# A nanobody against a PucR family regulator

The target is a PucR family transcriptional regulator from Rubrobacter, and the sequence used may represent just one domain.

Target sequence: MSPEPQDLDRLLGDLGGSEVLDGFAALISPLERYDREHNSDLAKTLRVYFESNANASEAAQRLYLHRNSLNYRLLRVQSITGLDLGDPKAKLALQLGLLRATERDRANEPQHPQQVAGNGDRNSQG

Starting nanobody: QVQLVESGGGLVQVGGSLRLSCVVSGSIETIFLMGWYRQAPGKRREMVADILPAGTTDYAGSVKGRFTISRDNAKKTSYLQMNNVKPEDTGVYYCRLVSLGLYWGQGTQVTVSS

A model of the two together, with the target as the first chain:
């Protein structure tokens, strides 16, 4: 009757590890490239935005940004991708892309016996 | 359903040019990304080029500067212009698109001859 919560983290990890989502990760790659070239955080901003239930004011608070700065970044995301953040299907596609990108970063992270709070698995290390 | 029809493949001389087209037909609401992959015999399928609705592109390093992807959103069509082709460009070229699903074409053969 109550399904075991199936370890949602495990299911999301399995899904994010699937090469089938490489197509969705391609939606994120231009943002990651922009971030590298401009030393910016558009991909992180988008991730926090979705974690904030697509609430721009809440995302700005979590990122310690002025609301106008957050809005500018989201406009930049839309300009680079051509995807409308008001479109539920575009939001879902971007979230799948972010899920894949996050798991690729985690899989490339060296294994260490240490705790990483919050967002520590995003680094890629050789 | 959704169908991807590639065309334009064939034989091309080293240094020559070829233009591939992919037409999307059927009931699909939003196309987030159109792209091309290729597969040479005995090798894994690799990305060649992607294009987003805003026109932002991404290319494999091996084709950058030689290939150009473009899209016509109204016609639901992508194009891959292949210039200055090399023997290593030989393979089956697959159209691909990202919507709320992942779709592949059947592939079109490109053969580069000396």

The site is largely helical. It comprises a stretch of the target from V20 to R33, a second from S79 to the loop residues G82 and L83, and a third from K89 to L96. Both chains are numbered sequentially, without an antibody numbering scheme.

All structures and effects on binding described here are computed, not measured in a laboratory. Each mutant is built from and compared with the best design so far, called the reference. Mutations always refer to the nanobody.

## 1. F32G and D58R

With F32G in CDR1 and D58R in CDR2, predicted binding is greatly reduced. In the starting design, F32 lies against target L27, L83, K89, A90 and A93, while D58 forms a salt bridge with target R33. The mutant cannot be placed with confidence. Glycine removes a large hydrophobic surface and arginine brings like charges together, so either could be responsible.

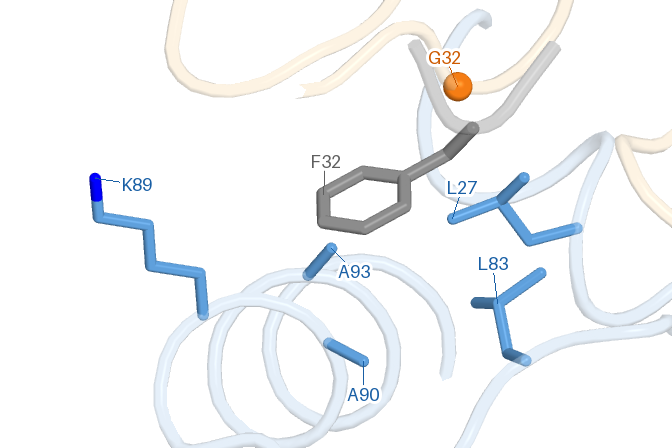
F32G, laid onto the earlier pose near target L27, L83 and A93, with the old side chain gray, the new one orange and target residues blue. Dashes in these pictures mark polar contacts in a single prediction; the description keeps to bonds found in a majority of the models.

## 2. L100F

L100F, in CDR3, improves predicted binding. Leucine touches target K89 and L92; phenylalanine keeps both and adds target F24. The larger ring probably fills this hydrophobic patch better and gives F24 an aromatic partner. This mutant becomes the reference.

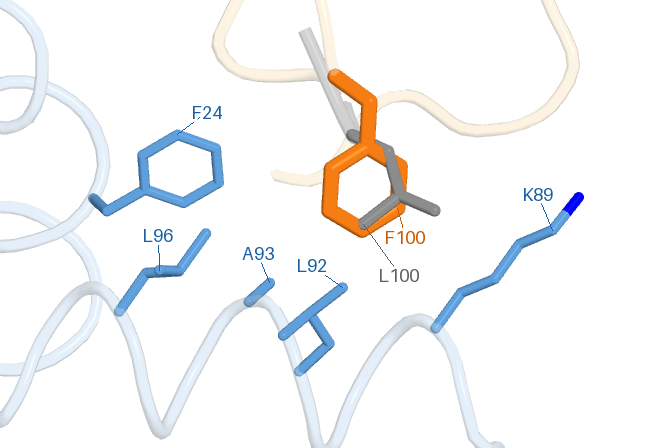
L100F beside target F24, K89 and L92.

## 3. T30V and F32L

The CDR1 pair T30V and F32L ranks far worse. T30 only grazes target K89, and valine finds no consistent partner. L32 retains target L27 but loses K89, A90 and A93. In CDR2, P53 loses target L83 and T56 no longer rests against target P30. The shrinkage at position 32 is the likelier cause, although it is not tested alone.

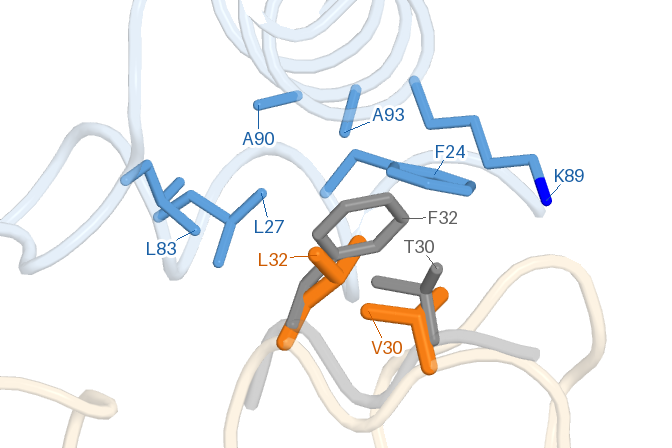
F32L and T30V with target L27, K89, A90 and A93.

## 4. A54G and F100L

Combining A54G in CDR2 with the reversion F100L makes the modelled interaction much weaker. A54 brushes target S79 through G82, whereas glycine brushes only T81 and G82. L100 gives up target F24, undoing the earlier gain. Glycine may also make CDR2 more flexible.

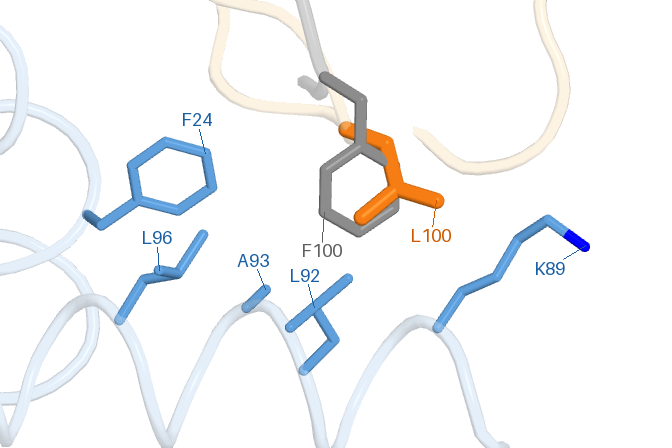
F100L near target F24, K89 and L92.

## 5. E29S and F100L

E29S in CDR1, together with F100L, is inferior by the score. The salt bridge from E29 to target K89 gives way to a marginal serine contact. L100 keeps K89 but loses target F24 and L92, while the nanobody's L102 picks up F24. Since leucine already ranks below phenylalanine at position 100, the decline need not come from E29S.

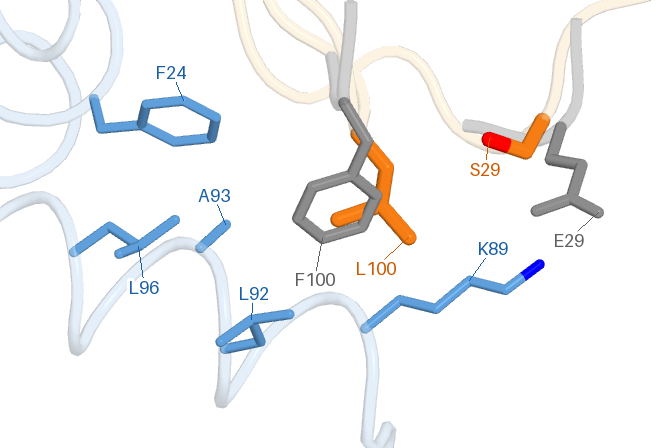
F100L and E29S with target F24, K89 and L92.

## 6. V98M and F100N

The predicted effect of V98M and F100N, both in CDR3, is strongly negative. The reference sets V98 against target G23 and F24, and F100 against F24, K89 and L92; the mutant has no reliable pose. Methionine may crowd the helix at G23, and polar asparagine is a poor substitute for a hydrophobic ring.

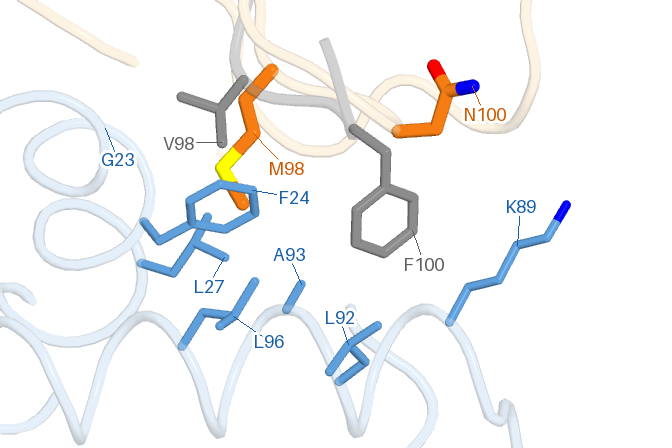
V98M and F100N, overlaid on the earlier pose near target G23, F24 and L92.

## 7. T30S and F100I

T30S with F100I ranks far below the reference. The model settles on no convincing arrangement. T30 has little contact to lose, so suspicion falls on position 100, where isoleucine is hydrophobic but may not span target F24, K89 and L92 as the ring does.

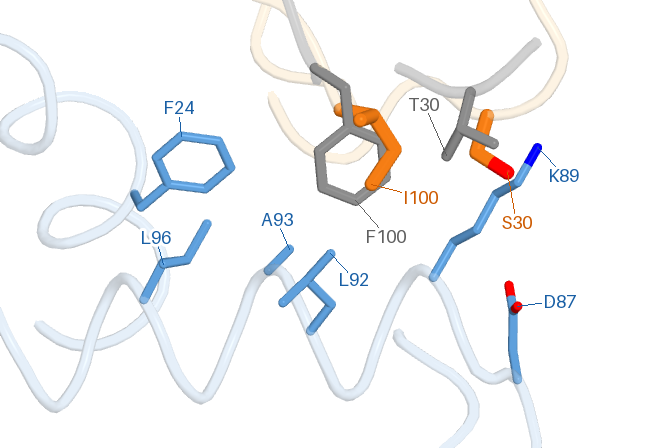
F100I and T30S with target F24, K89 and L92.

## 8. F100V and L102E

Predicted binding falls sharply with the CDR3 mutations F100V and L102E. The binding position becomes uncertain. Valine is much shorter than phenylalanine, and glutamate puts a charge where L102 lightly touches hydrophobic target V20. Both changes plausibly disfavor this nonpolar surface.

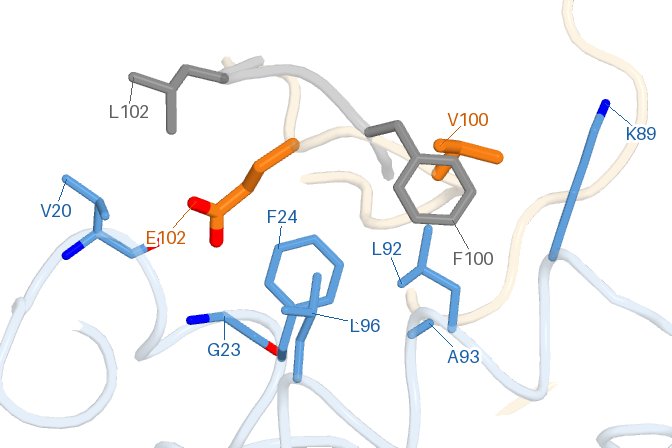
F100V and L102E near target V20, F24 and L92.

## 9. T30S and L33K

T30S and L33K, both in CDR1, are far inferior by the score. In the reference, L33 rests on target A26 and L27; the mutant yields no trustworthy complex. Burying a charged lysine against these nonpolar residues is probably costly, though T30S may contribute.

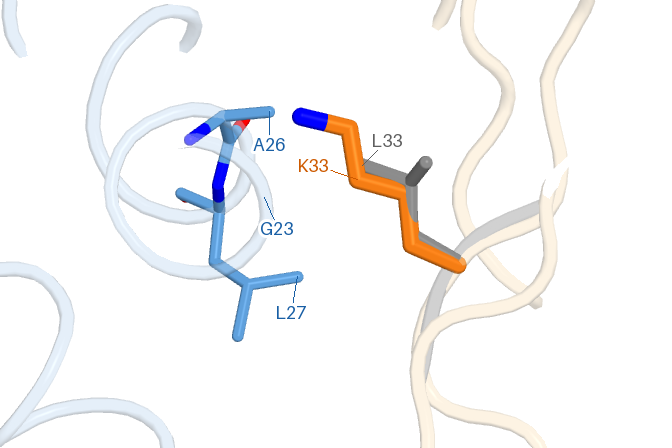
L33K, superimposed on the earlier pose beside target A26 and L27.

## 10. E29S and D58T

With E29S and D58T, the modelled interaction gets stronger. S29 again only skims target K89, and T58 replaces the salt bridge to target R33 with a hydrogen bond. A backbone-to-backbone hydrogen bond also appears between the nanobody's A54 and target T81.

Two salt bridges are thus dispensable, perhaps because exposed ion pairs gain little over contact with water. CDR2 may also sit better, but neither mutation can be credited alone. Both join F100 in the new reference.

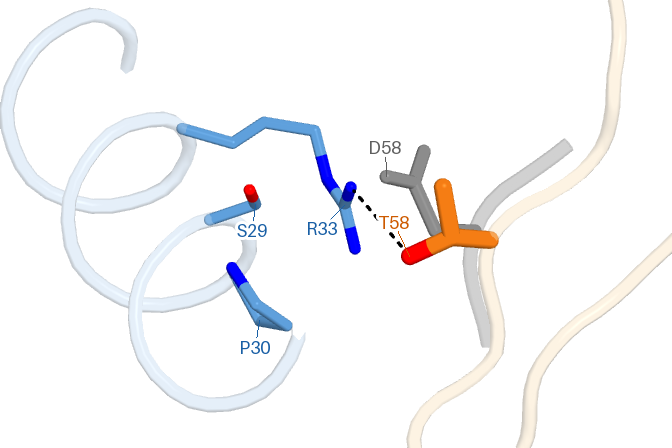
D58T beside target P30 and R33.

## 11. A54L and T56S

The CDR2 mutations A54L and T56S greatly reduce predicted binding. In the reference, A54 makes its backbone bond to target T81, while T56 touches target P30 and I80 and hydrogen-bonds to the I80 backbone. No dependable pose remains in the mutant. Leucine may be too bulky for so close an approach, and serine keeps threonine's hydroxyl but lacks its methyl group for packing.

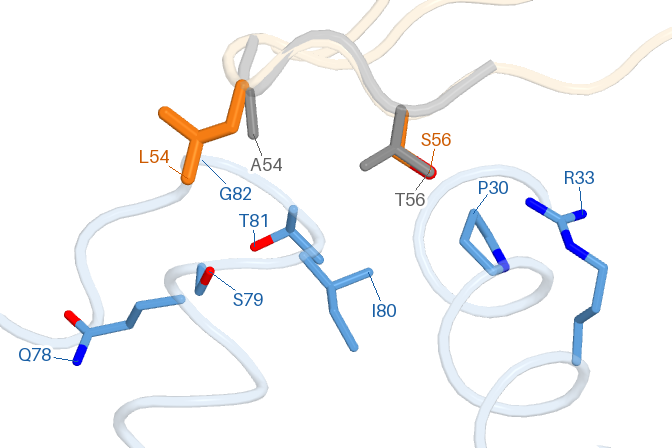
A54L and T56S, laid onto the earlier pose near target P30, I80 and T81.

## 12. L33V and T57D

L33V in CDR1 with T57D in CDR2 ranks better. V33 still contacts target A26 and L27, and D57 preserves the backbone hydrogen bond to target R33. Target L83 now meets the nanobody's F32 instead of P53.

These small shifts do not clearly explain the gain. Valine might fit more snugly, or aspartate might benefit from the positive charge of R33, although no salt bridge is seen. Both mutations are carried into the reference.

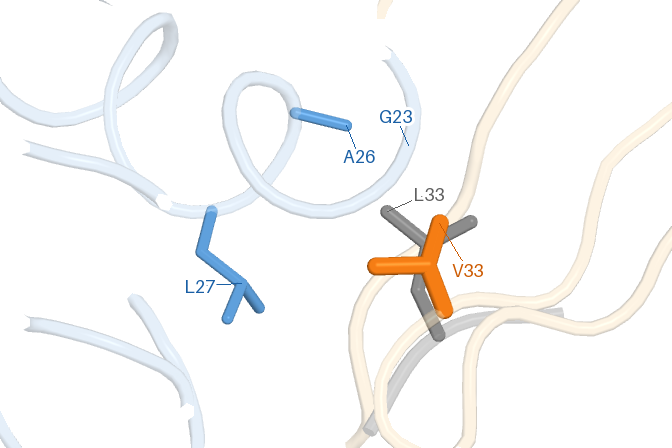
L33V against target A26 and L27.

## 13. V33W and L52I

V33W and L52I have a large negative predicted effect. The model cannot confidently locate the nanobody on the target. Tryptophan probably overfills the space at target A26 and L27. In CDR2, L52 bridges target L27, P30 and T81, a fit that isoleucine's different branching could also disturb.

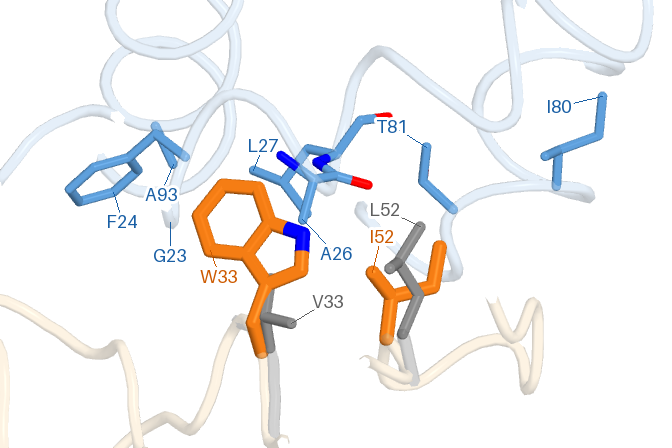
L52I and V33W, overlaid on the earlier pose near target A26, L27 and T81.

## 14. V33M and R96I

The modelled interaction is far weaker with V33M and the CDR3 mutation R96I. Again, no pose is well supported. Methionine is nonpolar but may be too long for the spot that valine and leucine occupy. R96 makes only glancing contact with target G23, though it could help shape CDR3, so the cause remains open.

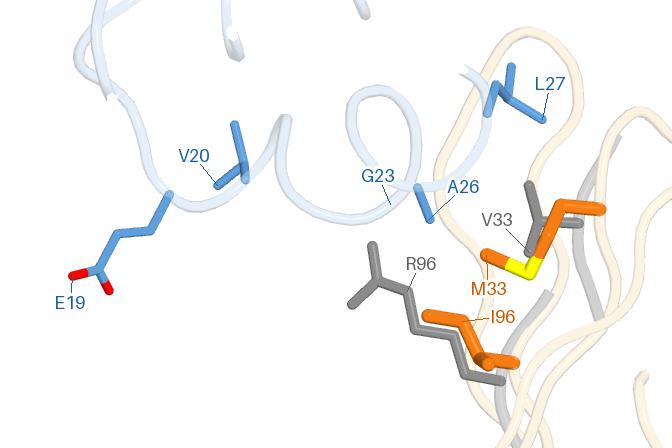
V33M and R96I near target G23, A26 and L27.

## 15. T56M and D57Y

T56M with D57Y ranks much worse. The mutant lacks a credible binding arrangement. Methionine has no hydroxyl to offer the backbone of target I80. Tyrosine could in principle keep the backbone bond to target R33, but it adds bulk and removes a negative charge.

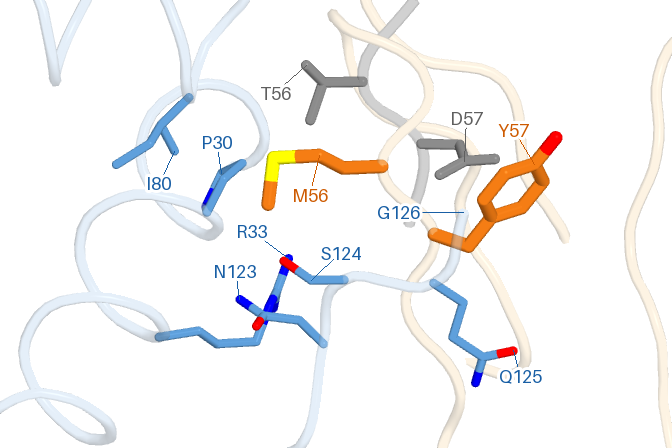
T56M and D57Y with target P30, R33 and I80.

## 16. F32W

On its own, F32W reduces predicted binding. Tryptophan retains the contacts of F32 with target F24, L27, L83, K89 and A93 and adds A90, while the nanobody's P53 regains L83. The added contacts do not account for the decline; the larger ring may simply fit less comfortably. The reference stands.

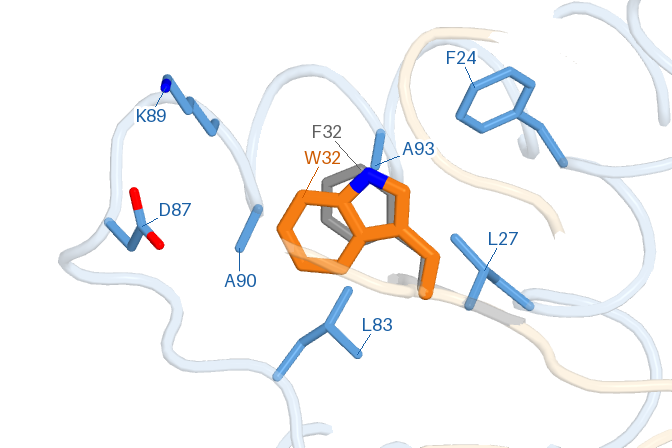
F32W among target F24, L27, L83, A90 and A93.

## The final design

The best design is mutant 12, which carries E29S, L33V, T57D, D58T and L100F. It ranks far better than the starting nanobody, and its interface is predicted with confidence.

Final sequence: QVQLVESGGGLVQVGGSLRLSCVVSGSISTIFVMGWYRQAPGKRREMVADILPAGTDTYAGSVKGRFTISRDNAKKTSYLQMNNVKPEDTGVYYCRLVSFGLYWGQGTQVTVSS

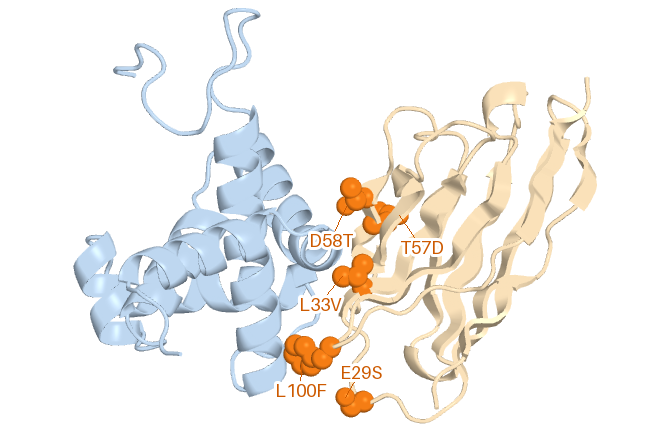
The final complex, with the target pale blue, the nanobody pale orange and side chains that differ from the start as orange spheres.

## What this target wants from a binder

The predictions favor phenylalanine at nanobody positions 32 and 100, the two places tested by single mutations. F32 covers target F24, L27, L83, K89 and A93, and F100 spans target F24, K89 and L92. Compact hydrophobic residues complete this surface: V33 on target A26 and L27, L52 on L27, P30 and T81, and V98 on G23 and F24.

In CDR2, the favored design uses small residues and hydrogen bonds. P53 rests on target G82, A54 bonds to the backbone of target T81, and T56 to that of target I80. Target R33 is held by the backbone of D57 and by T58. The original salt bridges at positions 29 and 58 are not needed for good predicted binding.

The predictions argue against tryptophan at 32 and leucine at 100. With less certainty, because these mutations come in pairs, they also disfavor smaller residues at 32, other small or polar residues at 100, long or charged ones at 33, arginine at 58, glutamate at 102, and replacing L52, A54, T56 or V98.